Engineer: The target is an acyl-CoA thioesterase from Erythrobacteraceae, with this sequence: MTGFTYSFRVRYSEVDAQAVVFNSRYLEYADVLVSAFFRDRGIGAASENDIEFHVARAEVNYRRPFGVDDMIVGCLKIARFGNSSMVVRIELRHQDDPADAAPRTEIELTSVHIDRPGGSPQRIPDEVRAKLCGKMVMDAEGTPA

The starting minibinder is: RNLLRGVRIESVRLSREGDRYRLEVRAVKKDGSTVTVTSRQSDPPRNIREVAEIIVKAAAELR

Analyst: All the structures and effects we discuss come from computation, and none from experiment.

Engineer: What happens with E10Q/N47S, in the binder's first strand and the loop before its helix?

Analyst: The pair is expected to enhance affinity and becomes the incumbent. Like the glutamate it replaces, Gln10 hydrogen bonds to the target's Tyr62 backbone to backbone, which needs no particular side chain. Ser47 only grazes the target's Val55, as the asparagine does. A negative charge is gone, but the contacts don't explain the gain, and neither substitution can be credited alone.

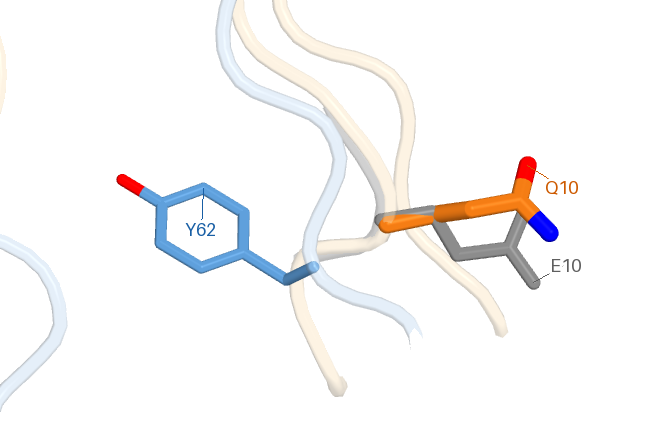
E10Q beside the target's Tyr62, with the old side chain in gray, the new one in orange and target residues in blue. Each close-up shows one of several predicted models, with close polar atoms joined by dashes; the text counts only contacts that most of the models share.

Engineer: What about S11E/R46H, in the same strand and loop?

Analyst: The calculation disfavors it. Ser11 rests against the target's Asn61, whereas Glu11 merely brushes that stretch. His46 preserves the arginine's packing against the target's His54 and its backbone bond to Val55, and adds a hydrogen bond to His54. That bond apparently fails to offset the looser fit at 11 or the shift toward negative charge.

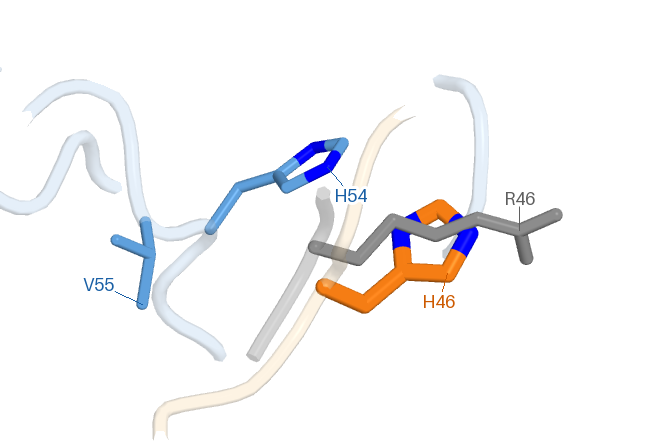
R46H with the target's His54 and Val55.

Engineer: And R16M/R46S, replacing arginines in that strand and loop?

Analyst: This variant is expected to reduce affinity. Met16 keeps the backbone bond to the target's Ala56, but Ser46 loses both the packing against His54 and the backbone bond to Val55. The binder's Ala52 gains contact with the target's Ser24. A poorly anchored loop is a plausible cause, though the lost charges could also matter.

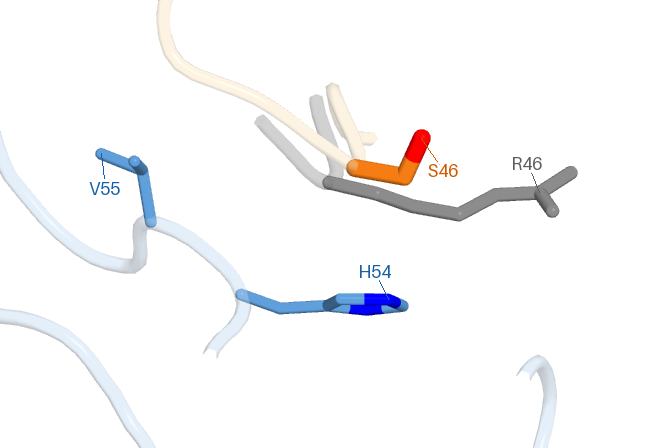
R46S near the target's His54 and Val55.

Engineer: How does L14V/V51A fare, in the strand and helix?

Analyst: It is expected to hurt badly, and no reliable bound arrangement emerges. In the incumbent, Leu14 pairs its backbone with the target's Ala58, while Val51 sits against the target's Leu27 and Val55. Shrinking both side chains may leave this hydrophobic region underfilled.

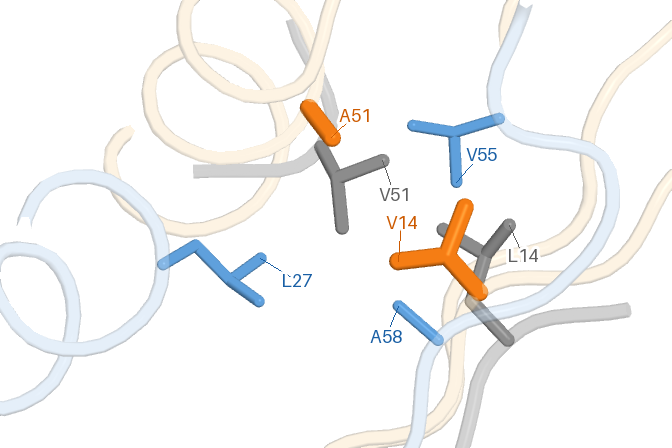
L14V/V51A with the target's Leu27, Val55 and Ala58.

Engineer: What does L14R/I55M do, again in strand and helix?

Analyst: The calculation disfavors this too, and the binder's placement is uncertain. Arginine brings charge to the position that pairs with the target's Ala58, and flexible methionine replaces an isoleucine lying against the target's Leu27. Either might disturb nonpolar packing, but there are no dependable new contacts to check.

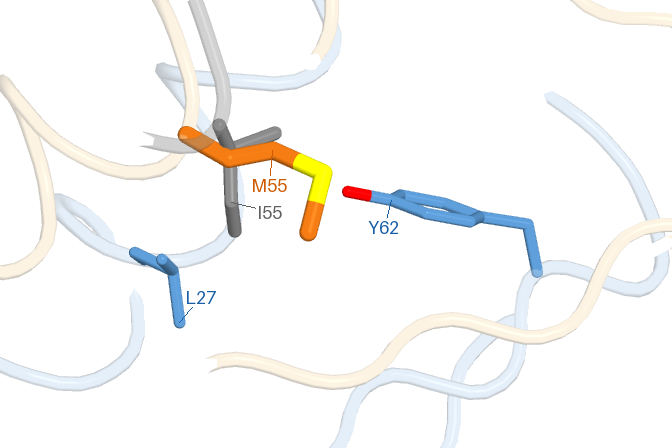
I55M with the target's Leu27 and Tyr62.

Engineer: Suppose we take V12I/S47N, which enlarges a strand residue and restores the loop's asparagine.

Analyst: A large loss of affinity is expected, with no trustworthy docking. Val12 pairs its backbone with the target's Val60, while Ser47 hardly reaches the target. Since the starting design accommodates Asn47, I suspect crowding by Ile12, although this variant doesn't isolate it.

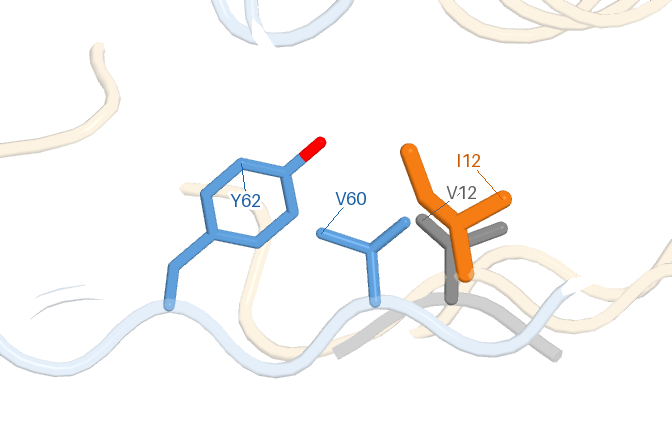
V12I with the target's Val60 and Tyr62.

Engineer: What about V12D alone?

Analyst: It is strongly disfavored by the calculation, and again the complex is ill defined. Aspartate is charged and a poorer strand former than valine, so in this background it may unsettle the pairing with the target's Val60.

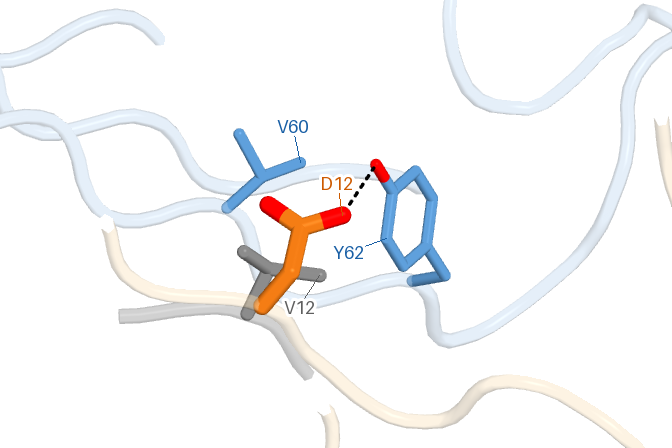
V12D beside the target's Val60 and Tyr62.

Engineer: And V51L, in the helix?

Analyst: This is expected to enhance affinity greatly, and it becomes the incumbent. Leu51 stays against the target's Leu27 but gives up the valine's contact with Val55. The gains appear on the binder's strand, where Val12 now packs against the target's Val60, and Leu14 against Val55 and Ala58. Meanwhile, the binder's Ser11 leaves Asn61, Arg16 loses its backbone bond to Ala56, and Ile55 leaves Leu27. My inference is that the longer leucine reseats helix and strand so that their nonpolar side chains fit the target better.

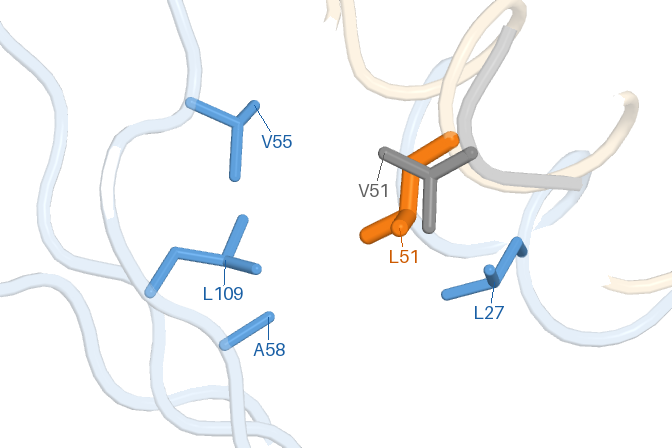
V51L among the target's Leu27, Val55, Ala58 and Leu109.

Engineer: Does the loop substitution S42D matter?

Analyst: The calculation is essentially indifferent, so the incumbent stays. Neither serine nor aspartate makes lasting contact with the target here, so the added charge has no evident partner.

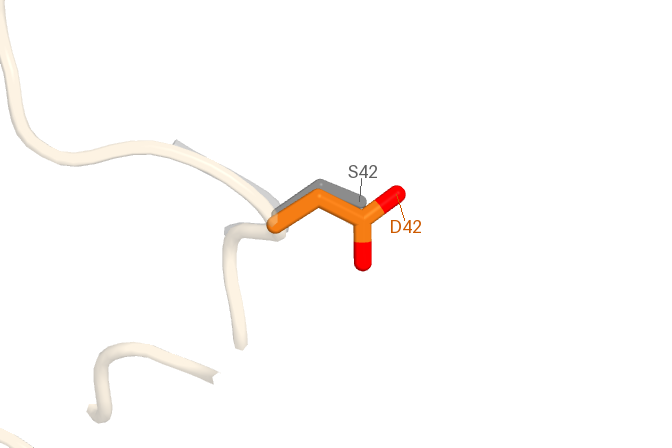
S42D, with no target residue close enough to draw.

Engineer: How does V12D fare with Leu51 in place?

Analyst: It is still expected to hurt severely. The binder's Val12 now provides side-chain packing as well as backbone pairing with the target's Val60. With aspartate there is no convincing bound model, perhaps because this arrangement cannot accommodate a carboxylate at that nonpolar contact.

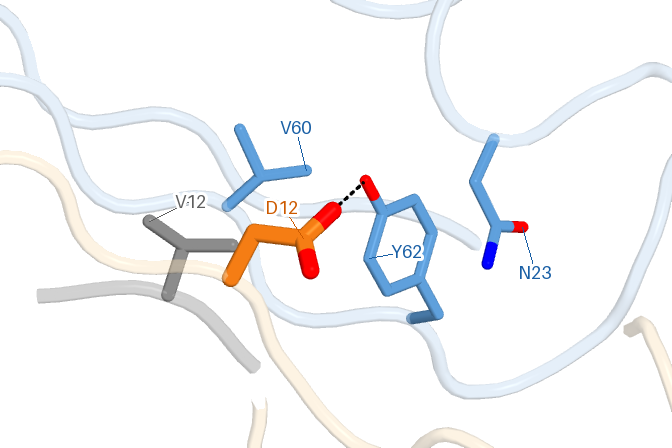
V12D with the target's Asn23, Val60 and Tyr62.

Engineer: What about L4Y, in the loop near the binder's N terminus?

Analyst: Predicted affinity is about unchanged, and the substitution isn't kept. Leu4 has no persistent target contact in this incumbent, and the larger tyrosine only skims the target's Ala17, probably burying too little surface to matter.

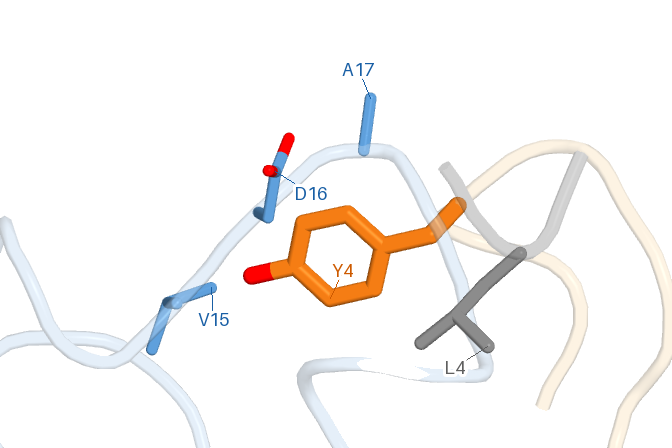
L4Y near the target's Val15, Asp16 and Ala17, with the old binder laid onto the new pose.

Engineer: And R13M, in the first strand?

Analyst: That is expected to reduce affinity sharply. Arg13 lies against the target's Glu59 and forms a salt bridge with it. Methionine can lie along Glu59 and the target's Arg57, but offers no charge. The binder's neighboring Leu14 also loses its packing against the target's Val55. Both the missing salt bridge and the loosened strand probably contribute.

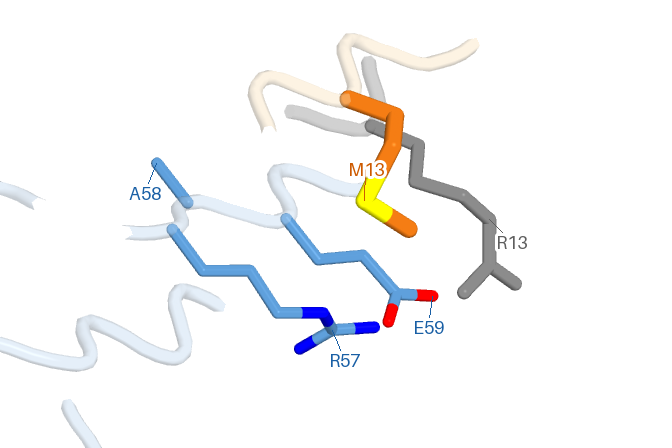
R13M with the target's Arg57, Ala58 and Glu59.

Engineer: What comes of R13G/S47L, in strand and loop?

Analyst: The calculation strongly disfavors it. The binder adopts a different pose, in which neither new residue holds on to the target. The salt bridge to Glu59 disappears, as does the loop's faint contact with Val55. Glycine's flexibility could also weaken the strand, though Leu47 may share the blame.

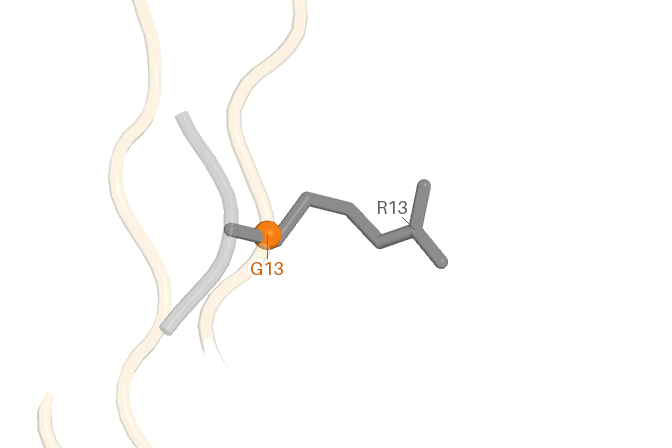
R13G, with the old binder laid onto the new pose and no target residue close enough to draw.

Engineer: What does L14V do by itself?

Analyst: It is expected to hurt a great deal. Leu14 packs against the target's Val55 and Ala58 and pairs with the Ala58 backbone, but Val14 contacts and pairs with Ala56 instead. The strand slips by two residues: the binder's Gln10 moves from Tyr62 to Val60, Val12 loses its bond to Val60, and Arg8 replaces Ile9 against Tyr62. Valine suits strands well, so the likely problem is its shorter reach. Backbone bonds can form in several alignments, and leucine seems to help select this one.

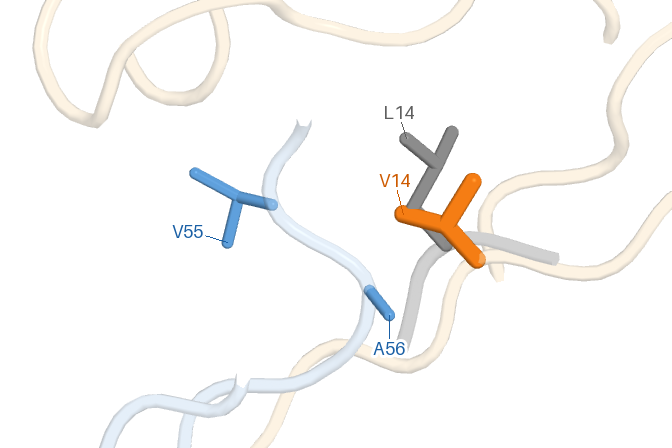
L14V with the target's Val55 and Ala56, with the old binder laid onto the new pose.

Engineer: How about S47N/I48L, where the loop enters the helix?

Analyst: The pair is favored by the calculation and becomes the incumbent. Leu48 retains the isoleucine's packing against the target's Leu27, Ala30, Asp31 and Leu109, loses Val34, and gains a hydrogen bond from its backbone to Asp31. Asn47 lightly touches Asp31 as well as Val55. The binder's Pro44 takes over from Arg46 against the target's His54, Pro45 loses its packing against Val55, and Ala52 reaches Ser24. The start of the helix may sit better against Asp31, since exposed backbone amides there suit a carboxylate, but the substitutions' contributions can't be separated.

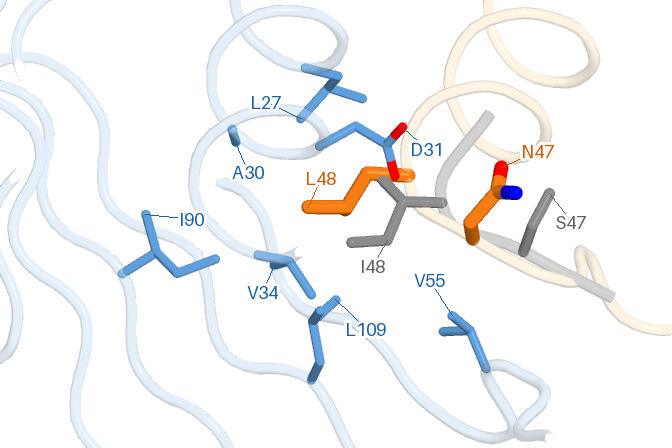
S47N/I48L with the target's Leu27, Ala30, Asp31, Val34, Val55, Ile90 and Leu109.

Engineer: And R13N/S15L, both in the first strand?

Analyst: Affinity is expected to fall steeply. In this incumbent, Arg13 sits near the target's like-charged Arg57. Asn13 replaces that apparent repulsion with a hydrogen bond and packing, while Leu15 loses the serine's slight contact with Ala56. However, the strand slips again, with the binder's Gln10 pairing to Val60 and Val12 to Ala58. An attractive local bond apparently cannot make up for the changed alignment.

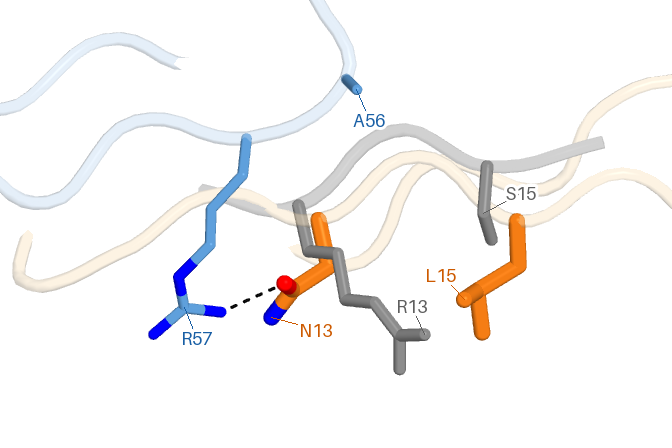
R13N/S15L with the target's Ala56 and Arg57, with the old binder laid onto the new pose.

Engineer: What happens with V12D/S42D on this incumbent?

Analyst: The calculation sees little difference, and the incumbent stands. Asp12 keeps the backbone bond and packing with the target's Val60, and also lies against Tyr62 and hydrogen bonds to it. Asp42 stays clear of the target. The binder's Ile9, Ser11 and Pro45 gain packing against Val20, Asn61 and Val55, respectively, while Leu14 loses its packing against Ala58. Aspartate's cost at 12 therefore seems to depend on context, and here Tyr62 may give it a compensating partner.

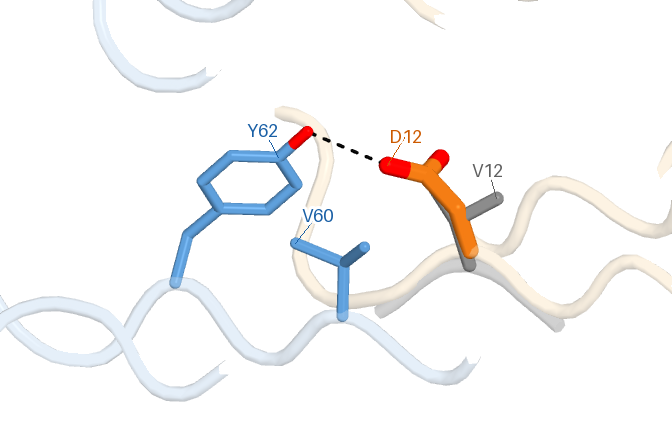
V12D with the target's Val60 and Tyr62.

Engineer: What about R13P/L14T, side by side in the strand?

Analyst: It is expected to hurt. Neither new residue stays in contact with the target, so Leu14's hold on Val55 and Ala58 is gone. The binder shifts until its Arg5 and Val7 pair with the target's Tyr62 and Val60, replacing Gln10 and Val12. Proline lacks a backbone amide hydrogen and distorts strands, while threonine is shorter and more polar than leucine, so either could drive the shift.

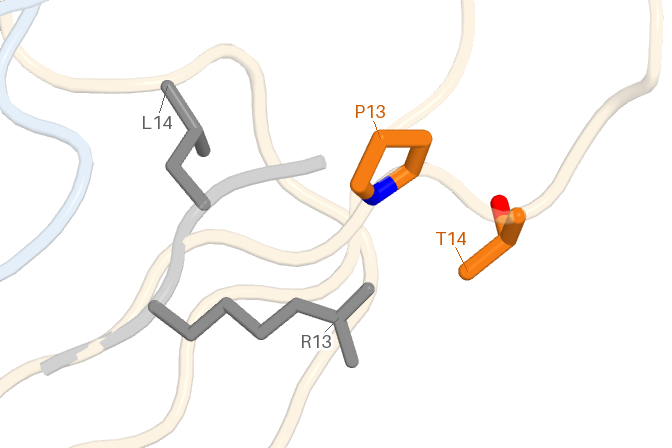
R13P/L14T, with the old binder laid onto the new pose and no target residue close enough to draw.

Engineer: And S42D alone on this incumbent?

Analyst: No real change in affinity is expected, and it isn't carried forward. Position 42 remains off the interface with either side chain. That also suggests it contributes little to the tolerance of Asp12 in V12D/S42D.

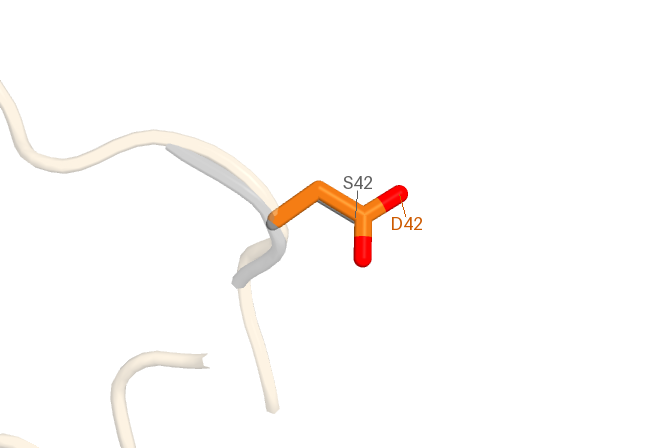
S42D, with no target residue near enough to be shown.

Engineer: Which design comes out best overall?

Analyst: The one carrying E10Q/I48L/V51L, with position 47 back at its original asparagine. It is strongly favored over the start, and its interface is predicted with confidence. Its sequence is: RNLLRGVRIQSVRLSREGDRYRLEVRAVKKDGSTVTVTSRQSDPPRNLRELAEIIVKAAAELR

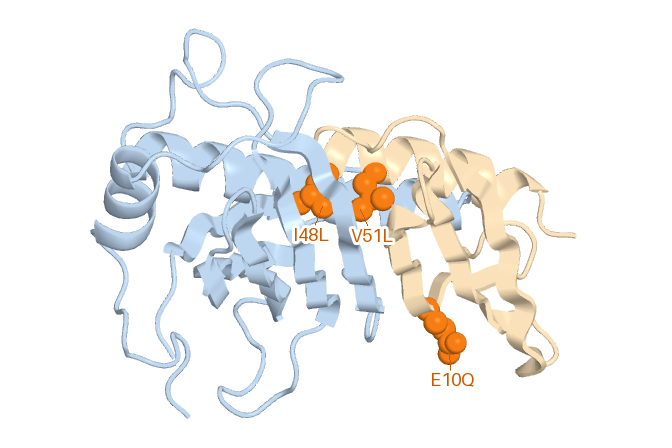
The whole final complex, with the target in pale blue, the binder in pale orange and side chains that differ from the start as orange spheres.

Engineer: So what does this target want from a binder?

Analyst: The predictions favor a strand that pairs with the target's own, joining the binder's Gln10, Val12 and Leu14 to Tyr62, Val60 and Ala58, with Ile9 lying against Asn23 and Tyr62. Position 14 suits leucine, which reaches the target's Val55. Valine is the dependable choice at 12, where aspartate is tolerated in only one background. Arginine is preferred at 13, although its salt bridge to Glu59 is absent from the final model, so charge pairing may not be the whole reason.

Alongside the strand, the predictions favor a helix with nonpolar side chains covering the target's Leu27. Leu51 is the clearest single gain, supported by Leu48 and Ala52, while the binder's Val56 and Ala59 cover the target's Val20. The target's Asp31 takes a backbone hydrogen bond from Leu48 and a salt bridge from Arg49, and the binder's Pro44 and Pro45 hold the preceding loop against His54 and Val55.

The substitutions tried at 4 and 42 make little difference. The calculations argue against shortening Leu14, replacing Arg13, putting glycine or proline into the pairing strand, or gaining a local hydrogen bond at the expense of the strand's alignment.